A tryptophan sits on a strand near the end of our target's chain, offering its broad aromatic ring to an approaching binder. The target is a DUF2188 domain-containing protein from Lysobacter, possibly just one domain of it, and the binder is a nanobody of 122 residues. Every structure and binding effect here is a computational prediction, with no experimental measurement behind it.

Here is the target: MRRVTFYAMQVGDHWEVACSQRGIEPQRHEDRARALAAAQEGAQGLWARERIATAVVVSEDDGGWHQAATYGDLLDF

And here is the starting nanobody: QVQLVESGGGLVQAGASLRLSCAASGSVWGDESNGIGWYRQAPGKQRELVAAIIWSWFTENYADSVKGRFTISRDRAKNMVYLQMNSLKPEDTAVYYCNFIGKQIDFRWNSWGQGTQVTVSS

Predicted starting complex, target first:
């Protein structure tokens, strides 16, 4: 895995933000907009503070997942 | 490519347990950002994610309605993901599906399996 990924997802009737980096606890949110905003803030902040490349992935109604944002470039591909 | 097959459903009494299985093959195991979710769909309701495991996470995620009763787990040696369902209630009655989580499903998948029926009688 190259990017640290923040997941904004609906689980049951609530939304959560989870992160692929160990030690970051899931955050509960009441709706998609708040979860997405929190995921973007976390991803952008991690890039800004630590220069760790990040992504935001959000769940879709049809069971799919969509990459909503990336922060920082991957230099080694 | 990625093939997911559900099994283990049945008809049980309230309070019983079932273990659902999700046989996964292909590239599902190759990227730490990937994972598997268990979803359910009751008649007349939308499909909802009830449990999720992502390979890089230290913690699984659950819907409030199943937290403490359901446990998602994986067995990499057998290429299986499980949903252990304890203390089943009639409101858990649904068709249960497993599906892929992660960037590899950016291609809007419409490939739900047949699912496995769970029926909990009072």
């Amino acid at each position: 895995m190259r990017r640290v990924t923040f997941y904004a997802m609906q689980v049951g009737d609530h939304w959560e933000v989870a992160c692929s980096q160990r030690g970051i606890e899931p955050q509960r949110h009441e709706d998609r907009a708040r979860a997405l905003a929190a995921a973007q803030e976390g991803a952008q902040g991690l890039w800004a503070r630590e220069r760790i490349a990040t992504a935001v992935v959000v769940s879709e109604d049809d069971g799919g997942w969509h990459q909503a944002a990336t922060y920082g470039d991957l230099l080694d591909f | 490519q990625v093939q997911l097959v559900e099994s283990g459903g049945g008809l049980v009494q309230a309070g019983a347990s079932l273990r659902l299985s999700c046989a996964a093959s292909g590239s599902v195991w190759g990227d730490e950002s990937n994972g598997i979710g268990w979803y359910r769909q009751a008649p007349g309701k939308q499909r909802e994610l009830v449990a999720a495991i992502i390979w890089s996470w230290f913690t699984e995620n659950y819907a409030d309605s199943v937290k403490g009763r359901f446990t998602i787990s994986r067995d990499r040696a057998k290429n299986m993901v499980y949903l252990q369902m304890n203390s089943l209630k009639p409101e858990d009655t649904a068709v249960y599906y497993c599906n892929f989580i992660g960037k590899q499903i950016d291609f809007r998948w419409n490939s739900w399996g047949q699912g496995t029926q769970v029926t909990v009688s009072s």

We number sequentially along each chain, without an antibody numbering scheme. That tryptophan is the target's Trp65, and the nanobody's CDR3 rests against it. CDR2 lies over the target's Tyr7, Met9 and Ala18, while the framework reaches its Val11 and Gly12. In each round, a script makes substitutions in the running best nanobody, and we compare the two.

Round one combines Ser56Tyr and Phe58Gln in CDR2 with Ile101Phe in CDR3. Ser56 grazes the target's Ser20 and Arg22, Phe58 packs against that arginine, and Ile101 leans on the target's Trp65. The variant is predicted to bind worse, and it has no dependable pose. Disturbing two packing contacts may be costly, but we cannot single out a substitution.

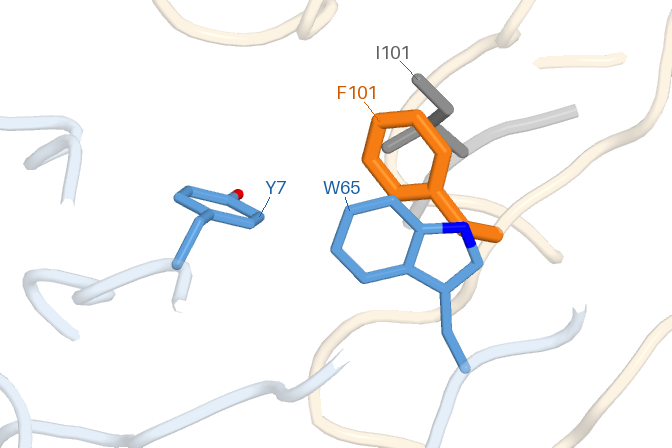
Ile101Phe beside the target's Tyr7 and Trp65, with the old side chain in gray, the new one in orange and target residues in blue. Only one of the repeated predictions is pictured each time, with dashes for its possible hydrogen bonds; a bond that most other predictions lack is treated as absent in the text.

Round two is Thr59Gln, at a CDR2 position with no consistent hold on the target. By the score, it is about level with the running best, and we do not keep it. Glutamine has more reach than threonine, but the pose is too uncertain to show what it meets.

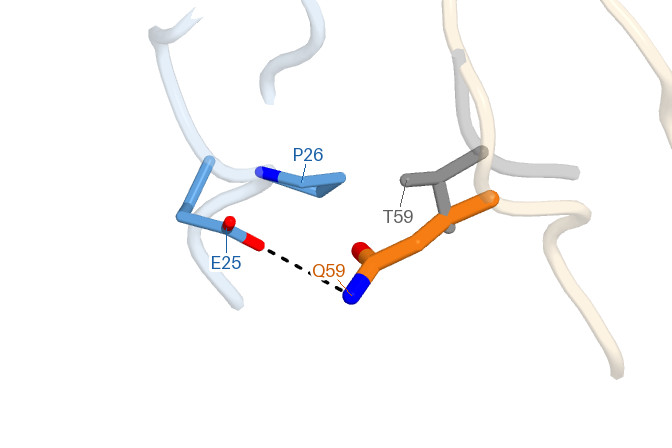
Thr59Gln near the target's Glu25 and Pro26.

Round three brings Phe58Met, Phe100Tyr and Ile101Ser. Phe58 and Ile101 rest on the target's Arg22 and Trp65, respectively, and Phe100 in CDR3 skims its Gly63 and Trp65. This combination underperforms in silico, with no reliable placement. Serine offers little nonpolar surface to a tryptophan ring, which is one plausible contribution.

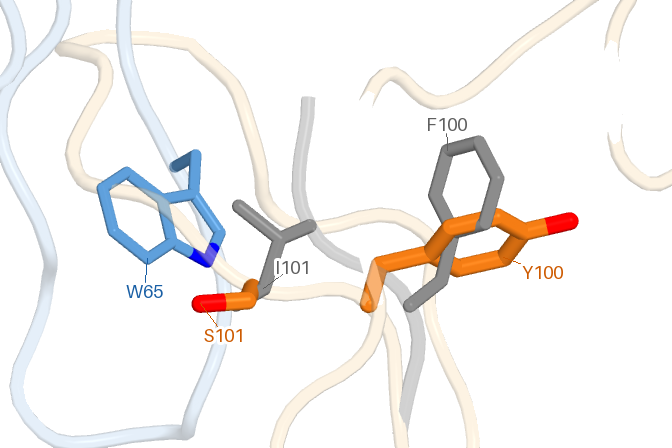
Ile101Ser and Phe100Tyr, laid onto the earlier pose, with the target's Trp65.

In round four, Asp106Tyr replaces a CDR3 aspartate that has no regular partner. Predicted binding hardly moves, so the aspartate stays. The tyrosine only brushes the target's Gln67, apparently too lightly to matter.

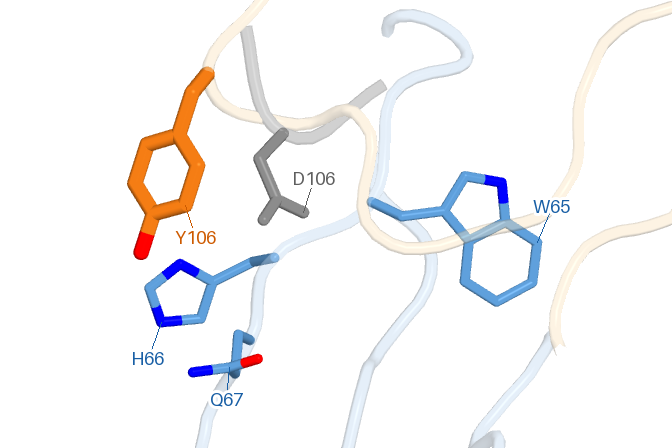
Asp106Tyr with the target's Trp65, His66 and Gln67.

Round five stays in CDR3 with Ile101Gln, Ile105Met and Asp106Met. Of the old residues, only Ile101 has a steady contact, on the target's Trp65. The set is computed to be unfavorable, and no trustworthy pose emerges. A polar amide may suit that ring poorly, though the methionines could share the blame.

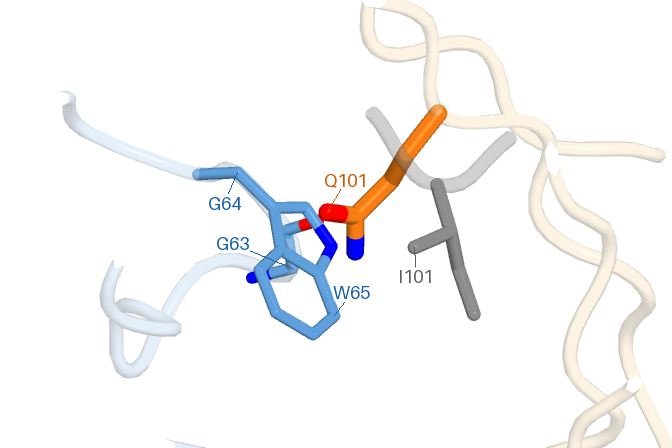
Ile101Gln, laid onto the earlier pose, beside the target's Gly63, Gly64 and Trp65.

Round six tries Ile105Thr, where the isoleucine has no lasting contact with the target. The variant performs about the same in silico and is set aside. Threonine finds no partner either, so polarity here seems to matter little in this pose.

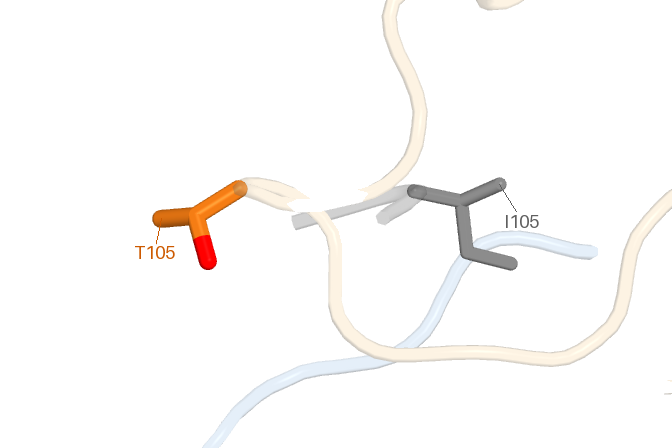
Ile105Thr, with the old binder laid onto the new pose and no target residue close enough to draw.

Round seven is Asn61Tyr, at the end of CDR2. The asparagine packs on the target's Met9 and hydrogen-bonds to its Glu16. Tyrosine is inferior by the score, and the pose becomes uncertain. With only one substitution, we can place the cost here. A likely reason is that a bulky ring cannot reproduce the small amide's close fit and hydrogen bond.

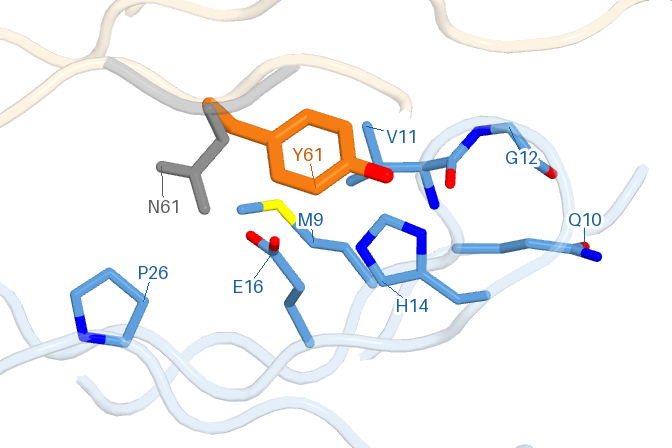
Asn61Tyr, laid onto the earlier pose, among target residues including Met9, Val11 and Glu16.

Round eight pairs Phe58His with Ile101Thr, again replacing the residues that lie on the target's Arg22 and Trp65. The pair is predicted to bind worse, without a credible pose. Both replacements are smaller and more polar, which could weaken packing. But position 58 has only ever changed alongside position 101, so its own contribution is unresolved.

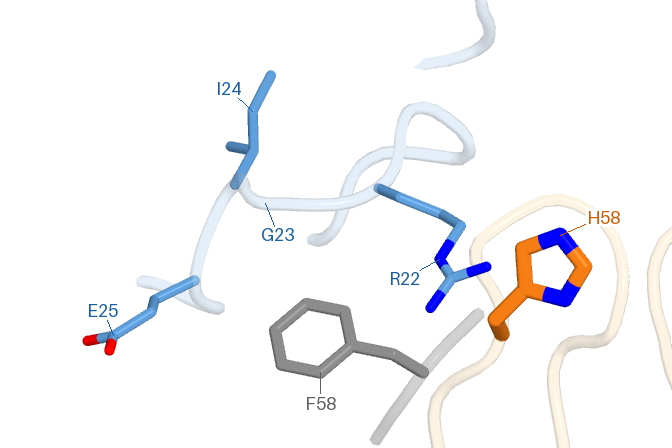
Phe58His, laid onto the earlier pose, near the target's Arg22, Ile24 and Glu25.

Round nine makes Phe100Trp and Gly102Arg in CDR3. Both old residues lightly touch the target's Trp65, and Phe100 also grazes its Gly63. The result is computed to be unfavorable, and the nanobody cannot be placed with confidence. Added bulk might crowd the tryptophan, or the loop may need glycine's flexibility.

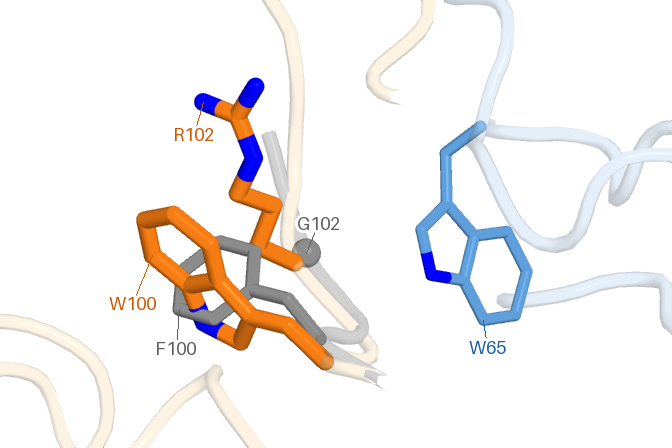
Gly102Arg and Phe100Trp beside the target's Trp65.

Round ten combines Gly35Val in CDR1 with Ser56Glu and Thr59Gln in CDR2. Gly35 and Thr59 have no steady partners, and Ser56 just skims the target's Ser20 and Arg22. The variant outperforms the starting design in silico and becomes the running best, carrying all three substitutions forward.

The pose shifts. Val35 packs on the target's Tyr7 and Gln59 on its Pro26, while Glu56 makes no consistent contact. The nanobody's Ile54 and Trp57 both leave the target's Tyr7, and Trp57 also leaves its Met9. Valine supplies nonpolar surface that glycine lacks, which plausibly helps against an aromatic ring. Thr59Gln alone was neutral, but we cannot divide the credit within this group.

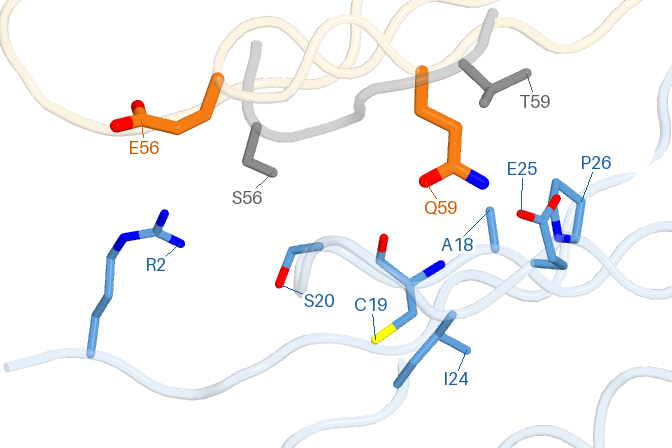
Thr59Gln and Ser56Glu, with target residues including Arg2, Ser20 and Pro26.

Round eleven is Trp57Ser in CDR2. In the shifted pose, this tryptophan packs on the target's Gln21 and hydrogen-bonds to the backbone of its Ser20. The variant is predicted to bind far better, and it becomes the running best.

Ser57 hydrogen-bonds to the backbone of the target's Cys19 and nestles against its Ser20 and Arg22. Elsewhere, Ile54 packs on the target's Tyr7 and Ala18, and Val35 gains its Trp65. We can infer that the large ring was holding the surfaces apart, and that serine lets its neighbors settle while still supplying a hydrogen bond.

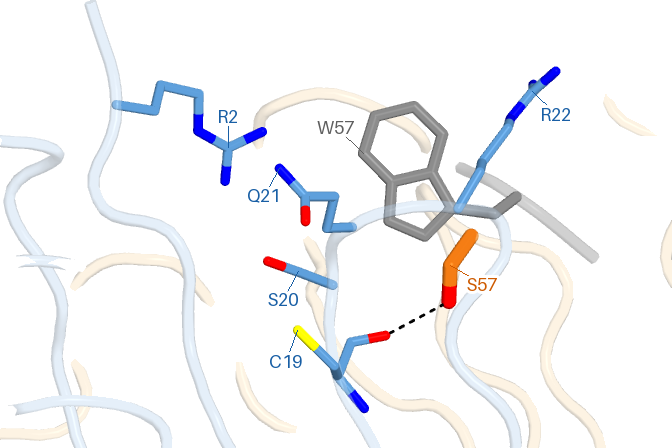
Trp57Ser beside the target's Cys19, Ser20, Gln21 and Arg22.

Round twelve tests Val28Ile, at a CDR1 position with no stable contact. It is inferior by the score, and we keep valine. The isoleucine has no partner either, yet Ile101 loses the target's Tyr7 and Ile105 loses its Gln67. The effect seems indirect, and the contacts do not explain how it arises.

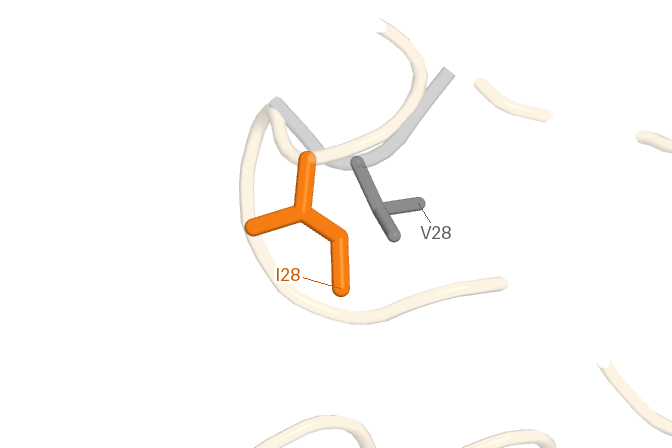
Val28Ile, with no target residue close enough to draw.

Round thirteen joins Gly30Pro in CDR1 to Ile54Trp in CDR2. Gly30 brushes the target's Arg2, while Ile54 fits against its Tyr7, Ala18 and Ser20. The pair is computed to be strongly unfavorable, and no dependable pose remains. Tryptophan may overfill that space, although proline could also distort CDR1.

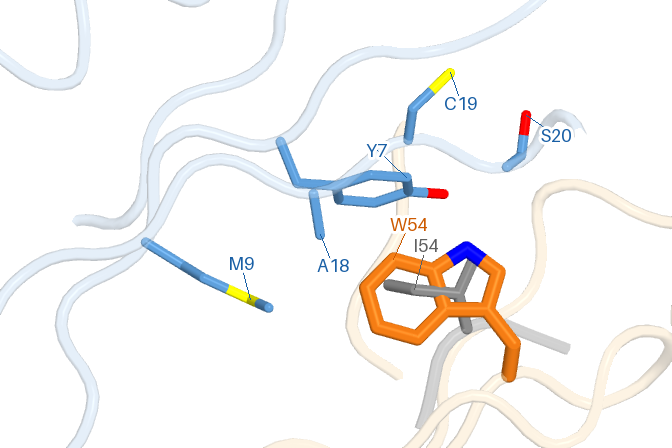
Ile54Trp among the target's Tyr7, Met9, Ala18, Cys19 and Ser20.

Round fourteen makes Ile54Tyr and Ile101Leu. Ile54 occupies that same patch, and Ile101 packs on the target's Tyr7 and Trp65. This variant underperforms by a wide margin in silico, again with an uncertain pose. Both variants with an aromatic ring at position 54 fare badly, which suggests crowding, though neither isolates it.

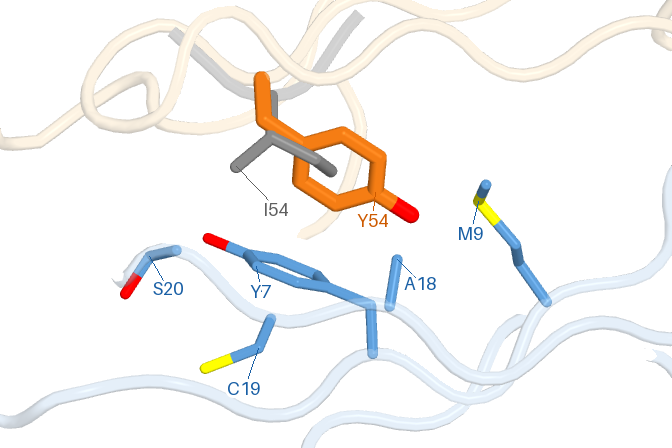
Ile54Tyr with the target's Tyr7, Met9, Ala18, Cys19 and Ser20.

Round fifteen spans the three loops with Asn34Pro, Glu60Ala and Asn110Lys. Asn34 grazes the target's Tyr7, the nanobody's Glu60 has no steady partner, and Asn110 skims the target's Asp62, Gly63 and Gly64. The variant is predicted to bind much worse. Pro34 and Ala60 make no consistent contact, and Lys110 only brushes the target's Trp65. Val35 loses that tryptophan, and Ile105 loses the target's Gln67. Proline might bend the backbone and misplace the neighboring valine, but the other substitutions could matter too.

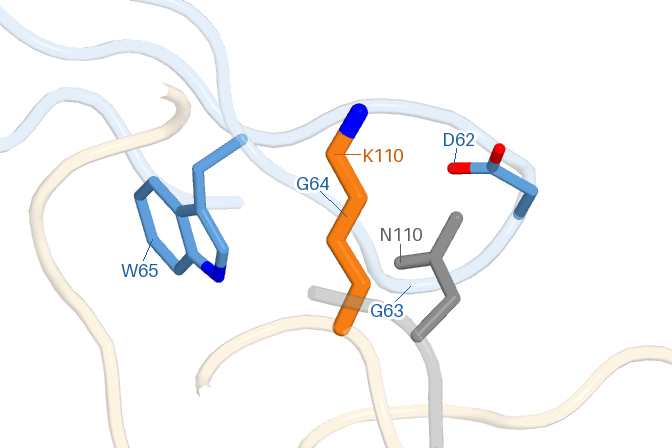
Asn110Lys near the target's Asp62, Gly63, Gly64 and Trp65.

Round sixteen pairs Ile101Leu with Arg108Leu in CDR3. Ile101 lies on the target's Tyr7 and Trp65, and Arg108 forms a salt bridge with the target's Glu60. The pair is superior by the score, and both leucines enter the running best.

Leu101 keeps both aromatic partners, while Leu108 packs against the target's Val57, Trp65, His66 and Gln67. In CDR1, Glu32 gains packing on the target's Arg2 and Arg3, plus a hydrogen bond to the latter's backbone. The nanobody's Glu48 is no longer close to the target's like-charged Asp13, although Glu56 loses a salt bridge to the target's Arg2 and Ile105 leaves its Gln67. Burying leucine plausibly repays more than the arginine's salt bridge did, but neither substitution is tested alone. Leucine's acceptance at position 101 also points toward Tyr54 as the trouble in round fourteen.

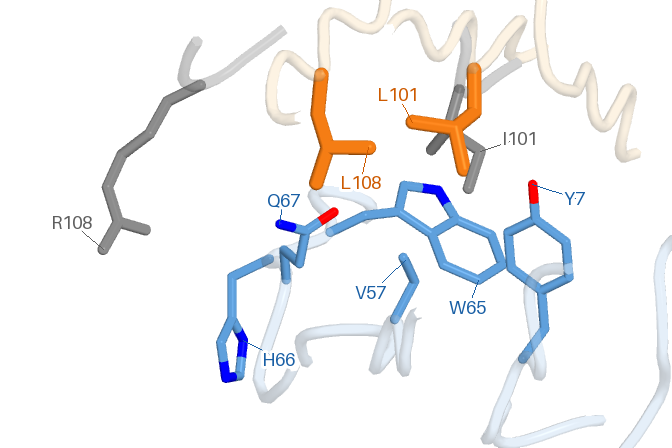
Arg108Leu and Ile101Leu, with the old binder laid onto the new pose, beside the target's Tyr7, Val57, Trp65, His66 and Gln67.

Round seventeen tries Ile54Leu and Ile105Gln. Ile54 now packs on the target's Tyr7, Ala18, Cys19 and Ser20, and Ile105 on its Leu74. The pair is computed to be roughly neutral, so the running best stands. Leu54 keeps those partners except Ser20, and Gln105 still meets the target's Leu74. Position 54 seems to accept another aliphatic residue of the same size, and position 105 again tolerates a polar one.

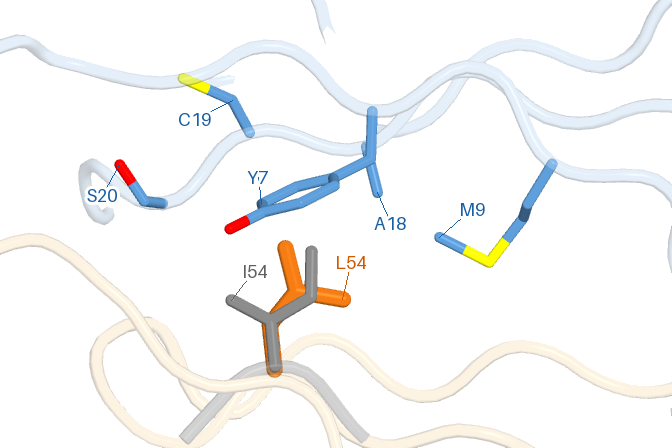
Ile54Leu against the target's Tyr7, Met9, Ala18, Cys19 and Ser20.

The best design overall is therefore the one from round sixteen, carrying Gly35Val, Ser56Glu, Trp57Ser, Thr59Gln, Ile101Leu and Arg108Leu. It is predicted to bind far better than the starting nanobody, with a confidently modelled interface.

Here is its sequence: QVQLVESGGGLVQAGASLRLSCAASGSVWGDESNVIGWYRQAPGKQRELVAAIIWESFQENYADSVKGRFTISRDRAKNMVYLQMNSLKPEDTAVYYCNFLGKQIDFLWNSWGQGTQVTVSS

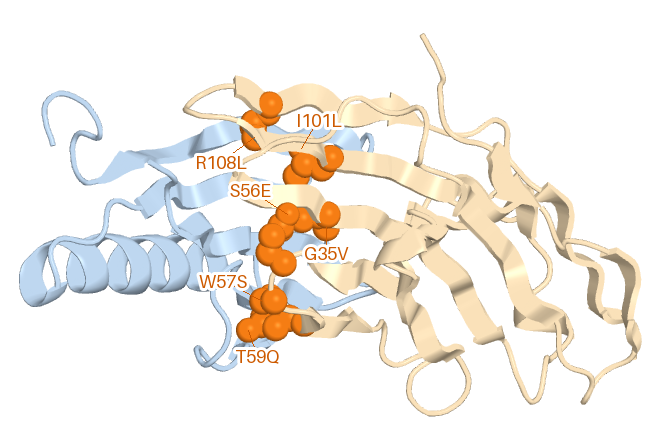
The whole final complex, with the target in pale blue, the binder in pale orange and the side chains that differ from the start as orange spheres.

So what does this target want? The predictions favor medium-sized aliphatic side chains on its strand surface. The nanobody's Val35, Ile54 and Leu101 gather around the target's Tyr7, and Leu101 and Leu108 cover its Trp65. Along the target's stretch from Cys19 to Ile24, they favor polar groups that reach the backbone, supplied by Gln59 and, with the clearest evidence, the small Ser57. Beside these, Phe58 rests on the target's Arg22, and the compact amide of Asn61 pairs with its Glu16.

The modelled rim adds further support. The nanobody's Asp31 and Glu32 hydrogen-bond to the backbone at the target's Arg2 and Arg3, while Asp106 and Asp64 form salt bridges with its Arg3 and Arg28, respectively. Lys103 hydrogen-bonds to the target's Gln67, and the framework's Leu49 holds its Val11 and Gly12.

The predictions argue most directly against tryptophan at binder position 57 in the shifted pose, tyrosine at 61 and isoleucine at 28. More tentatively, since these changes came in groups, they disfavor aromatic rings at 54, polar or aromatic residues at 101, extra bulk at 100 and 102, and proline in CDR1. Above all, they favor side chains sized to let the two surfaces sit close together.